Mutational analysis of a minibinder against a Rhodopirellula baltica deacylase

The starting design was a helical minibinder of 63 residues, modelled with its first, third and fourth helices against an NAD-dependent protein deacylase from Rhodopirellula baltica. All structures and binding outcomes described here were computed predictions, not measurements.

Target sequence: MNVLILTGAGISAESGIPTFRDANGLWEGHAVEEVATPQGFARNPNLVHEFYNQRRRALLNPEIQPNAAHVALADFEREHLENGRGDFLLVTQNIDNLHQRAGSQNVLAMHGQLLQVRCVYSEEIFDWTGDLSVDTPHPEAPDDDSMRGCLRPNVVWFGEMPIGLTQIEKAATKADLFIAIGTSGVVYPAAGIVAQTPPHCRRIEVNLDDTPASSAFDETIRGAASVEIPKLLNHFSAM

Starting binder sequence: ESARERELRKYFKRAYAYIEAKDYDGLAEFIKSIEDKSAKQYTKMFIAFGGDEKLVEIAEKIR

Here is the predicted structure of the unmutated complex.
Amino acid sequence: MNVLILTGAGISAESGIPTFRDANGLWEGHAVEEVATPQGFARNPNLVHEFYNQRRRALLNPEIQPNAAHVALADFEREHLENGRGDFLLVTQNIDNLHQRAGSQNVLAMHGQLLQVRCVYSEEIFDWTGDLSVDTPHPEAPDDDSMRGCLRPNVVWFGEMPIGLTQIEKAATKADLFIAIGTSGVVYPAAGIVAQTPPHCRRIEVNLDDTPASSAFDETIRGAASVEIPKLLNHFSAM
Amino acid sequence: ESARERELRKYFKRAYAYIEAKDYDGLAEFIKSIEDKSAKQYTKMFIAFGGDEKLVEIAEKIR
Repeated sequence: MNVLILTGAGISAESGIPTFRDANGLWEGHAVEEVATPQGFARNPNLVHEFYNQRRRALLNPEIQPNAAHVALADFEREHLENGRGDFLLVTQNIDNLHQRAGSQNVLAMHGQLLQVRCVYSEEIFDWTGDLSVDTPHPEAPDDDSMRGCLRPNVVWFGEMPIGLTQIEKAATKADLFIAIGTSGVVYPAAGIVAQTPPHCRRIEVNLDDTPASSAFDETIRGAASVEIPKLLNHFSAM
Repeated sequence: ESARERELRKYFKRAYAYIEAKDYDGLAEFIKSIEDKSAKQYTKMFIAFGGDEKLVEIAEKIR
């Protein structure tokens, strides 16, 4: 049985990571164009760095922990692969590291990772837990002033290419089970993945509320991911 | 970057050019014209990613 999982902001919200977007469509009080586009970064890099610095510091708060849904997904992957039951891929829209902290091994972070930075010239990626600024030296060329401020958050902004689309496409076309978790308020990529799955694929949506993509799924489960995912995955493990 | 990813990037770059020009009718016609169903879906995902109401509306209206 080939398994494809998609997780969105809802699973991270249950661990205490607020969604970026509020009821007015603002991202922590900022328009997407200000903090999540290449043009916004070019226009006001200080604003963008402070926005992501605050998010990075919040993610590193020790009170932020993986929840039961993260743990259940990691346990299911391990058992599925160890017992030779088929392929497993976890795709996350989230930029936190909670899946990895819960023990998930095969995580595709399609929108990048908040705890990484990337050089805008070389595209080299570094693990990063501190603040970033326009004055931050390149870690491998600290005395080269022409390299100051060359680092950016390793997150995918609007207008940029998501990570791993061909891997997602390949996994979707052979999936026997597709589960979308906590993807409320968005149609994509969930609807696109559904359209790529074979006719026999079982397609399950787990979310607090209906989404614009809900009608594309065979089954919908309404509840908290931390409650519903352990139950659902235990059912598939018993098969 | 794979050959498939380079192909998808071409669709995304064209869609983004329409967005920058604020040519929303051209954007809709471009996406409708995409024969590769997977590329069409990923292009719809690309324009809707930031949550812009106009772009989300365009993406949702295209089959």

Binder helix 1 lay along target Met161, Leu165 and Thr166, with its Arg4 forming a salt bridge to target Glu169. Helix 3 ran from target Glu169 and Gln196 to the loops bearing His111 and Phe158, while helix 4 met target Phe158, Val187 and Tyr188. Each binder mutant was built from, and compared with, the best design at that point, called the parent sequence.

The first mutant combined Ile19→Phe and Phe49→Ser. Ile19 had only grazed target Phe158, whereas Phe49 had rested against target His111, Val156, Trp157 and Phe158. The takeaway was that predicted binding deteriorated. Phe19 settled against Phe158, but Ser49 scarcely reached the target, so losing the large ring probably outweighed any gain.

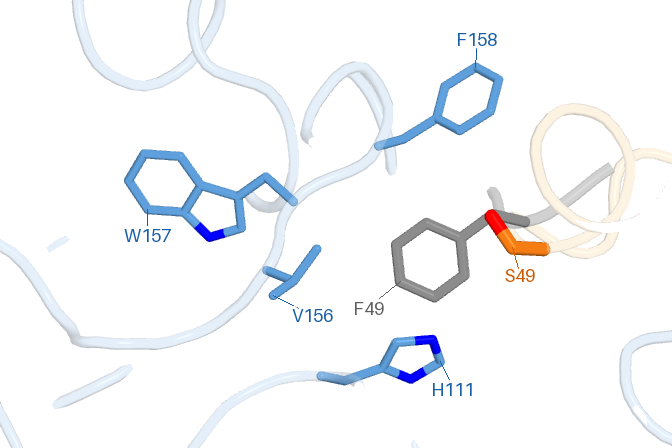
Phe49→Ser, with the old side chain in gray, the new one in orange, and target His111, Val156, Trp157 and Phe158 in blue. Only one of the repeated predictions is pictured each time, with dashes for its possible hydrogen bonds; a bond that most other predictions lack is treated as absent in the text.

Met45→Tyr altered a helix 3 residue that had touched target Met110, Pro162, Leu165, Tyr188 and Pro189. The change seemed to do little to predicted binding and was not kept. The tyrosine hydrogen-bonded to target His111 but gave up Leu165, and binder Phe49 lost contact with His111, suggesting an even trade.

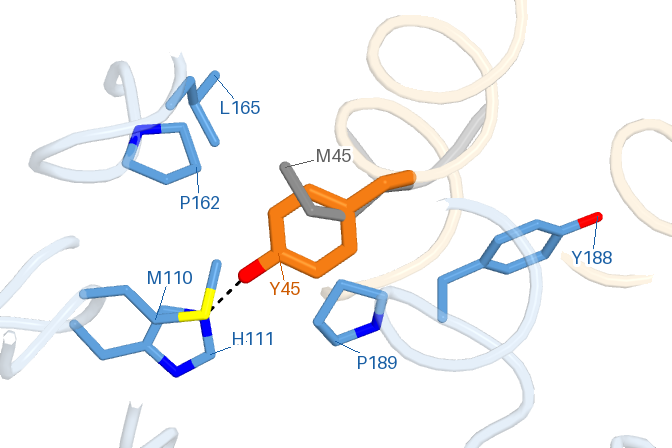
Met45→Tyr among target Met110, His111, Pro162, Leu165, Tyr188 and Pro189.

Tyr42→His was paired with Phe49→Tyr in helix 3. Tyr42 had contacted target Leu165 and Gln196, and Phe49 the loops around target His111. The pair was predicted to reduce affinity. His42 kept Leu165 and a hydrogen bond to Gln196 but packed less extensively, while Tyr49 traded packing against target Val156 and Trp157 for a bond to the Trp157 backbone. Reduced packing at either position may have been responsible.

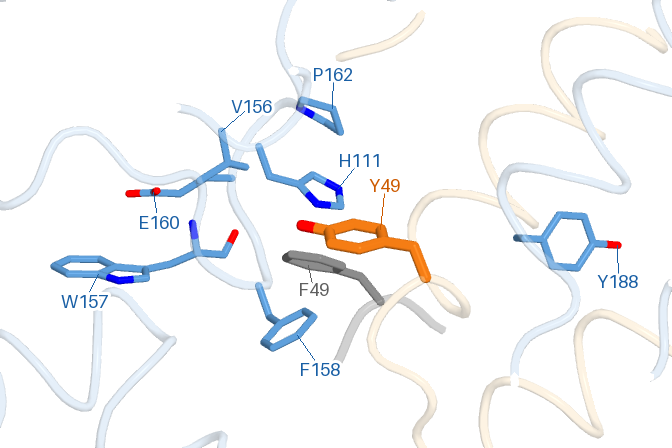
Phe49→Tyr near target His111, Val156, Trp157 and Phe158.

The same two residues, facing target Leu165 and His111 respectively, were then mutated as Tyr42→Phe and Phe49→His. Here predicted binding improved, and this mutant became the parent sequence. Phe42 lay against target Leu165, Ile168, Glu169 and Gln196, and His49 hydrogen-bonded to His111 while staying against target Phe158. A fully nonpolar ring may have suited the first site and a polar ring the second, although this mutant did not separate them.

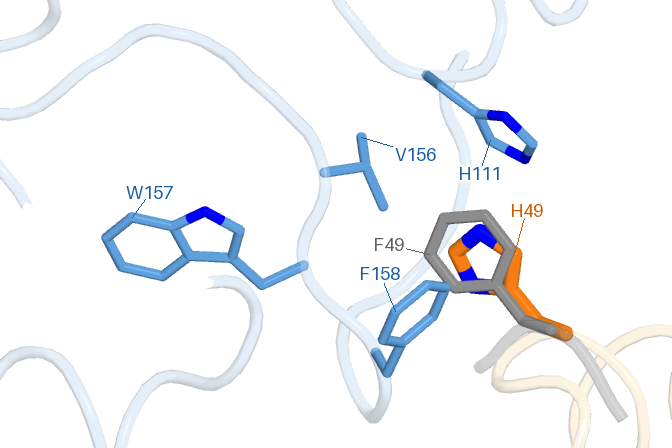
Phe49→His beside target His111, Val156, Trp157 and Phe158.

Arg4→Val, Ser38→Arg and Gly50→Phe came together. Arg4 and Ser38 had both bonded to target Glu169, and the backbone of Gly50, in a loop, to target Arg21. The changes seemed to hurt predicted binding severely. The binder could not be placed reliably, so no new contacts could explain the result, though removing a salt bridge or a flexible loop glycine was a plausible cause.

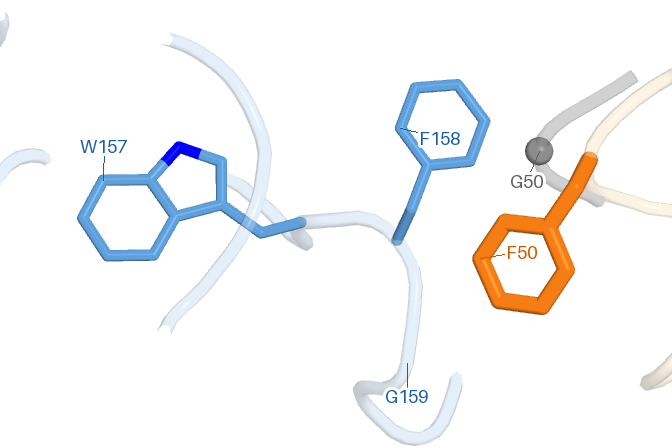
Gly50→Phe with target Trp157, Phe158 and Gly159.

Ser38→Gln and Glu60→Phe replaced the helix 3 serine bonded to target Glu169 and a helix 4 residue resting on target Val187. The pair was computed to be strongly affinity-reducing. Gln38 touched target Glu169 and Gln196 without a hydrogen bond, and Phe60 extended to target Pro212. The lost bond may have mattered, but the bulky new ring could also have contributed.

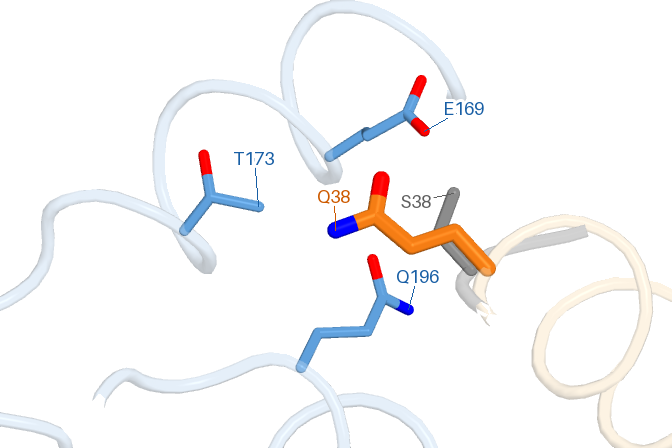
Ser38→Gln with target Glu169, Thr173 and Gln196.

Phe42→Tyr restored a hydroxyl to the ring lying against target Leu165, Ile168, Glu169 and Gln196. The takeaway was a large deterioration in predicted binding. Tyr42 hydrogen-bonded to Gln196 and the Glu169 backbone but left Ile168, and helix 1 lost some contacts with target Met161 and Thr166. Accommodating the hydroxyl probably cost more in fit than its hydrogen bonds returned.

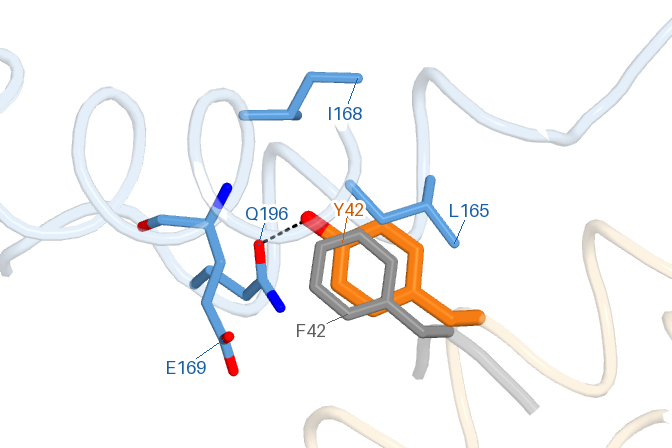
Phe42→Tyr among target Leu165, Ile168, Glu169 and Gln196.

Glu5→Phe and Leu8→Thr altered helix 1, where Glu5 had met target Met161 and Thr166, and Leu8 target Leu165. These changes appeared to weaken modelled binding greatly. No dependable placement emerged, leaving the cause uncertain. Threonine is less hydrophobic and less favorable in a helix than leucine, which may have played a part.

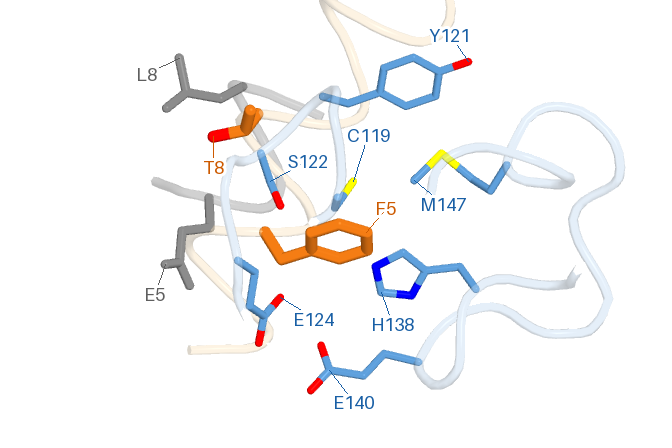
Glu5→Phe and Leu8→Thr, with the old binder laid onto the new pose near target Tyr121, Glu124 and His138.

Gln41→Thr shortened a helix 3 side chain that had touched target Gly192 and Ala195. It was predicted to be slightly affinity-enhancing and entered the parent sequence. Thr41 retained only Gly192, and binder Asp36 no longer sat near the like-charged target Glu169. Less repulsion might have helped, but the contacts offered no clear explanation.

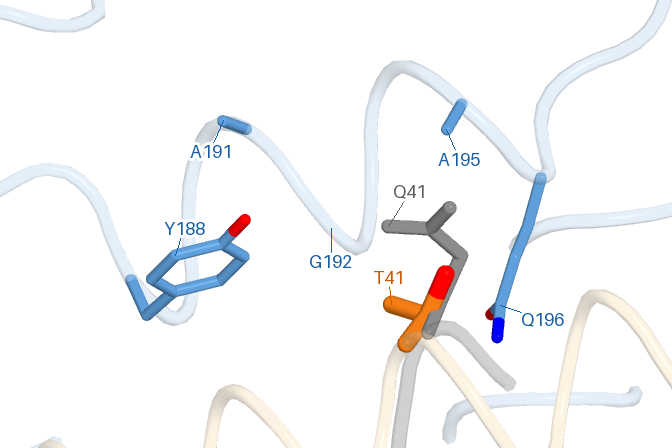
Gln41→Thr near target Gly192, Ala195 and Gln196.

Phe12→Met and Thr41→Glu replaced a helix 1 ring lying on target Met161 and Leu165 and the threonine over target Gly192. Predicted binding held steady, and the parent sequence was retained. Met12 touched only Leu165, and Glu41 shifted to target Ala195, suggesting some tolerance at both positions.

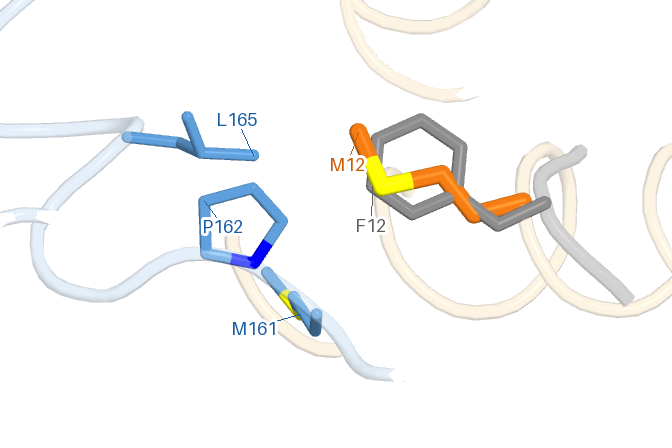
Phe12→Met with target Met161, Pro162 and Leu165.

Phe12→Met and Thr41→Glu were repeated with Ser2→Thr, at a loop residue that had just brushed target Thr166. The combination seemed to make little difference to predicted binding and was not adopted. Thr2 stayed peripheral, Met12 reached target Met161 and Leu165, and Glu41 met target Gly192 and Ala195. Methionine was apparently an adequate nonpolar substitute for the ring.

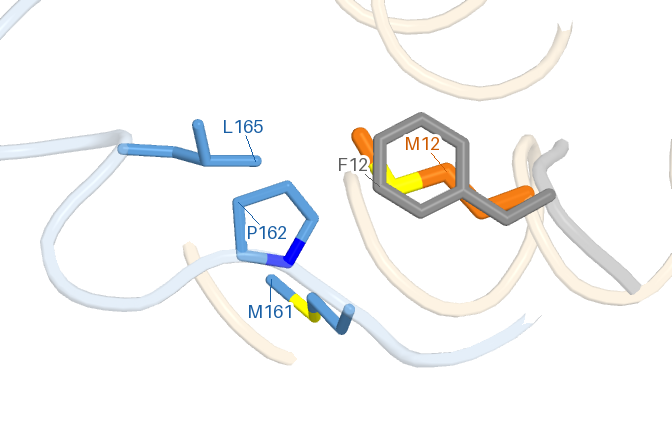
Phe12→Met in the triple mutant, beside target Met161, Pro162 and Leu165.

His49→Phe and Gly50→Gln changed the end of helix 3 and the adjoining loop, which had hydrogen-bonded to target His111 and Arg21 respectively. The pair was predicted to reduce affinity sharply. Phe49 touched target His111 and Phe158 but could not replace the histidine's hydrogen bond. Gln50 bonded to the backbone of target Gly159, while binder Gly51 took over Arg21. The missing His111 bond or a distorted loop could have explained the drop.

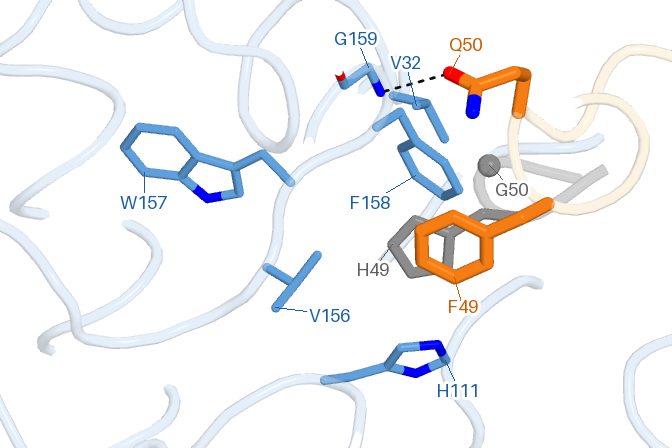
His49→Phe and Gly50→Gln near target His111, Phe158 and Gly159.

Lys61→Glu reversed the charge of a helix 4 residue with no consistent target contact. The takeaway was essentially unchanged predicted binding, and the parent sequence stood. Glu61 likewise found no lasting partner, which probably accounted for the indifference.

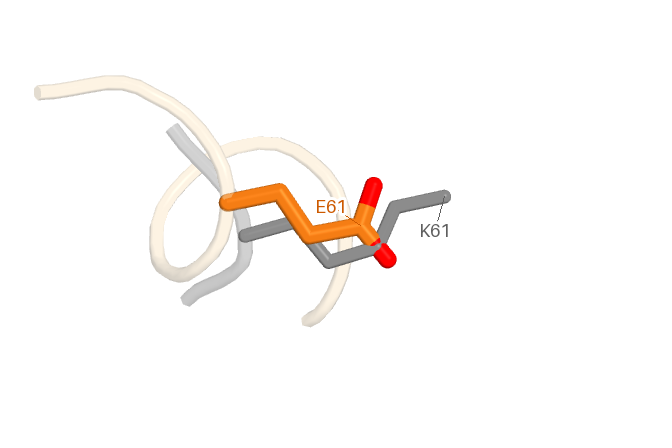
Lys61→Glu, with no target residue close enough to be drawn.

Ser2→Thr, Met45→Ile and Glu60→Met were combined. Ser2 had grazed target Thr166, Met45 had lain on target Tyr188 and Pro189, and Glu60 on target Val187. The changes seemed to help predicted binding, and all three were carried forward. Ile45 sat against target Pro189 and Gly192, binder Phe42 regained a contact with target Ile168, and Thr2 and Met60 kept their predecessors' partners. A compact residue at 45 or an uncharged one beside Val187 may have improved the fit.

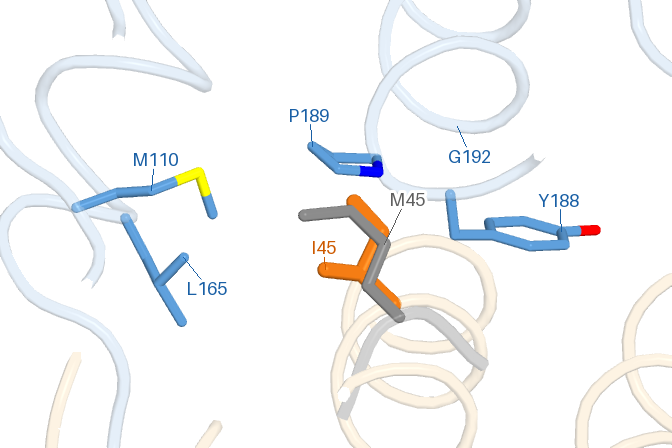
Met45→Ile among target Met110, Leu165, Tyr188, Pro189 and Gly192.

Arg4→Tyr, Tyr16→Ile and Ser38→Phe replaced both polar partners of target Glu169 and a helix 1 ring that had covered target Phe158 and Gly159. The set was computed to be strongly affinity-reducing. The binder's position was too uncertain for contacts to be read, although stripping Glu169 of its partners was a possible cause.

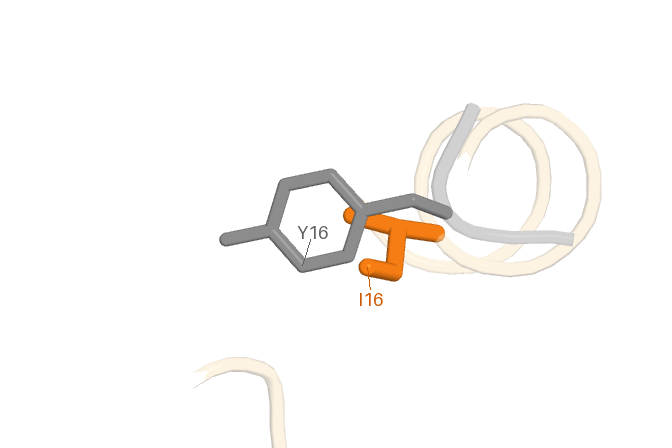
Tyr16→Ile, with the old binder laid onto the new pose and no target residue near enough to be drawn.

Glu5→Tyr, Leu8→Ser and Phe42→Ile were introduced together. Glu5 had touched target Met161 and Thr166, while Leu8 and Phe42 had converged on target Leu165. Predicted binding deteriorated steeply. No trustworthy arrangement was obtained, so a loss of hydrophobic cover around Leu165 remained only a conjecture.

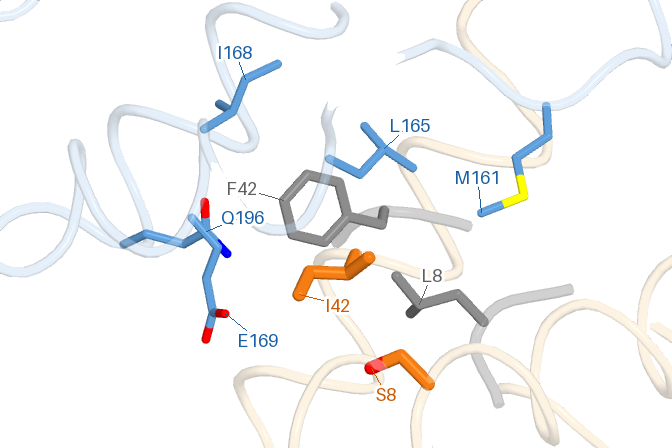
Phe42→Ile and Leu8→Ser with target Met161, Leu165, Ile168, Glu169 and Gln196.

Thr41→Glu, Ile45→Met and Met60→Glu changed two residues flanking target Gly192 and one resting on target Val187. The changes seemed to hurt predicted binding. Glu41 reached target Ala195, Glu60 stayed on Val187, and Met45 spread over target Met110, Leu165, Tyr188 and Pro189. Binder Tyr16 and Ile19, however, lost target Phe158, suggesting a poorer fit elsewhere.

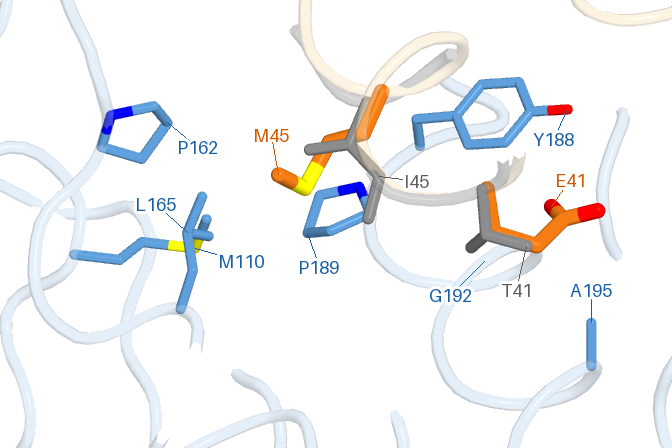
Ile45→Met and Thr41→Glu near target Met110, Leu165, Tyr188, Pro189, Gly192 and Ala195.

Ile45→Met alone replaced the branched side chain against target Pro189 and Gly192. It was predicted to be affinity-reducing. Met45 kept both contacts and added target Tyr188, but binder Phe42 lost target Ile168 and binder His49 lost target Trp157. The shorter, more rigid isoleucine probably let helix 3 seat better as a whole.

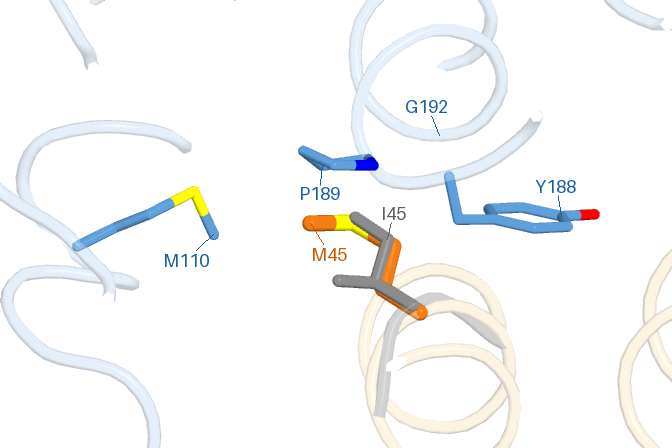
Ile45→Met with target Met110, Tyr188, Pro189 and Gly192.

The best design carried Ser2→Thr, Gln41→Thr, Tyr42→Phe, Met45→Ile, Phe49→His and Glu60→Met. It was predicted to bind far better than the starting design, and its interface was modelled with confidence.

Final binder sequence: ETARERELRKYFKRAYAYIEAKDYDGLAEFIKSIEDKSAKTFTKIFIAHGGDEKLVEIAMKIR

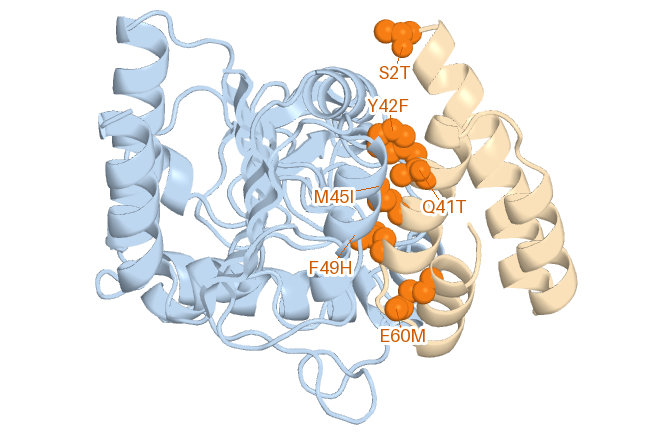
The final complex, with the target in pale blue, the binder in pale orange, and side chains that differ from the start as orange spheres.

The predictions favored an interface centered on binder helix 3. The clearest preferences were phenylalanine over tyrosine at 42, against target Leu165 and Ile168, and isoleucine over methionine at 45, against target Pro189 and Gly192. Threonine had a slight edge over glutamine at 41. Supported only in combinations were histidine at 49 to bond with target His111, glycine at 50 near target Arg21, methionine at 60 on target Val187, leucine at 8 on target Leu165, and Arg4 and Ser38 as polar partners of target Glu169. Binder positions 2, 12 and 61 appeared to tolerate the substitutions tried. The predictions disfavored mutants with a larger residue at 38 or 50, or a small polar one at 8 or 49, and gave no advantage to extra hydrogen bonds at 42 or 45, where they came at the expense of existing packing.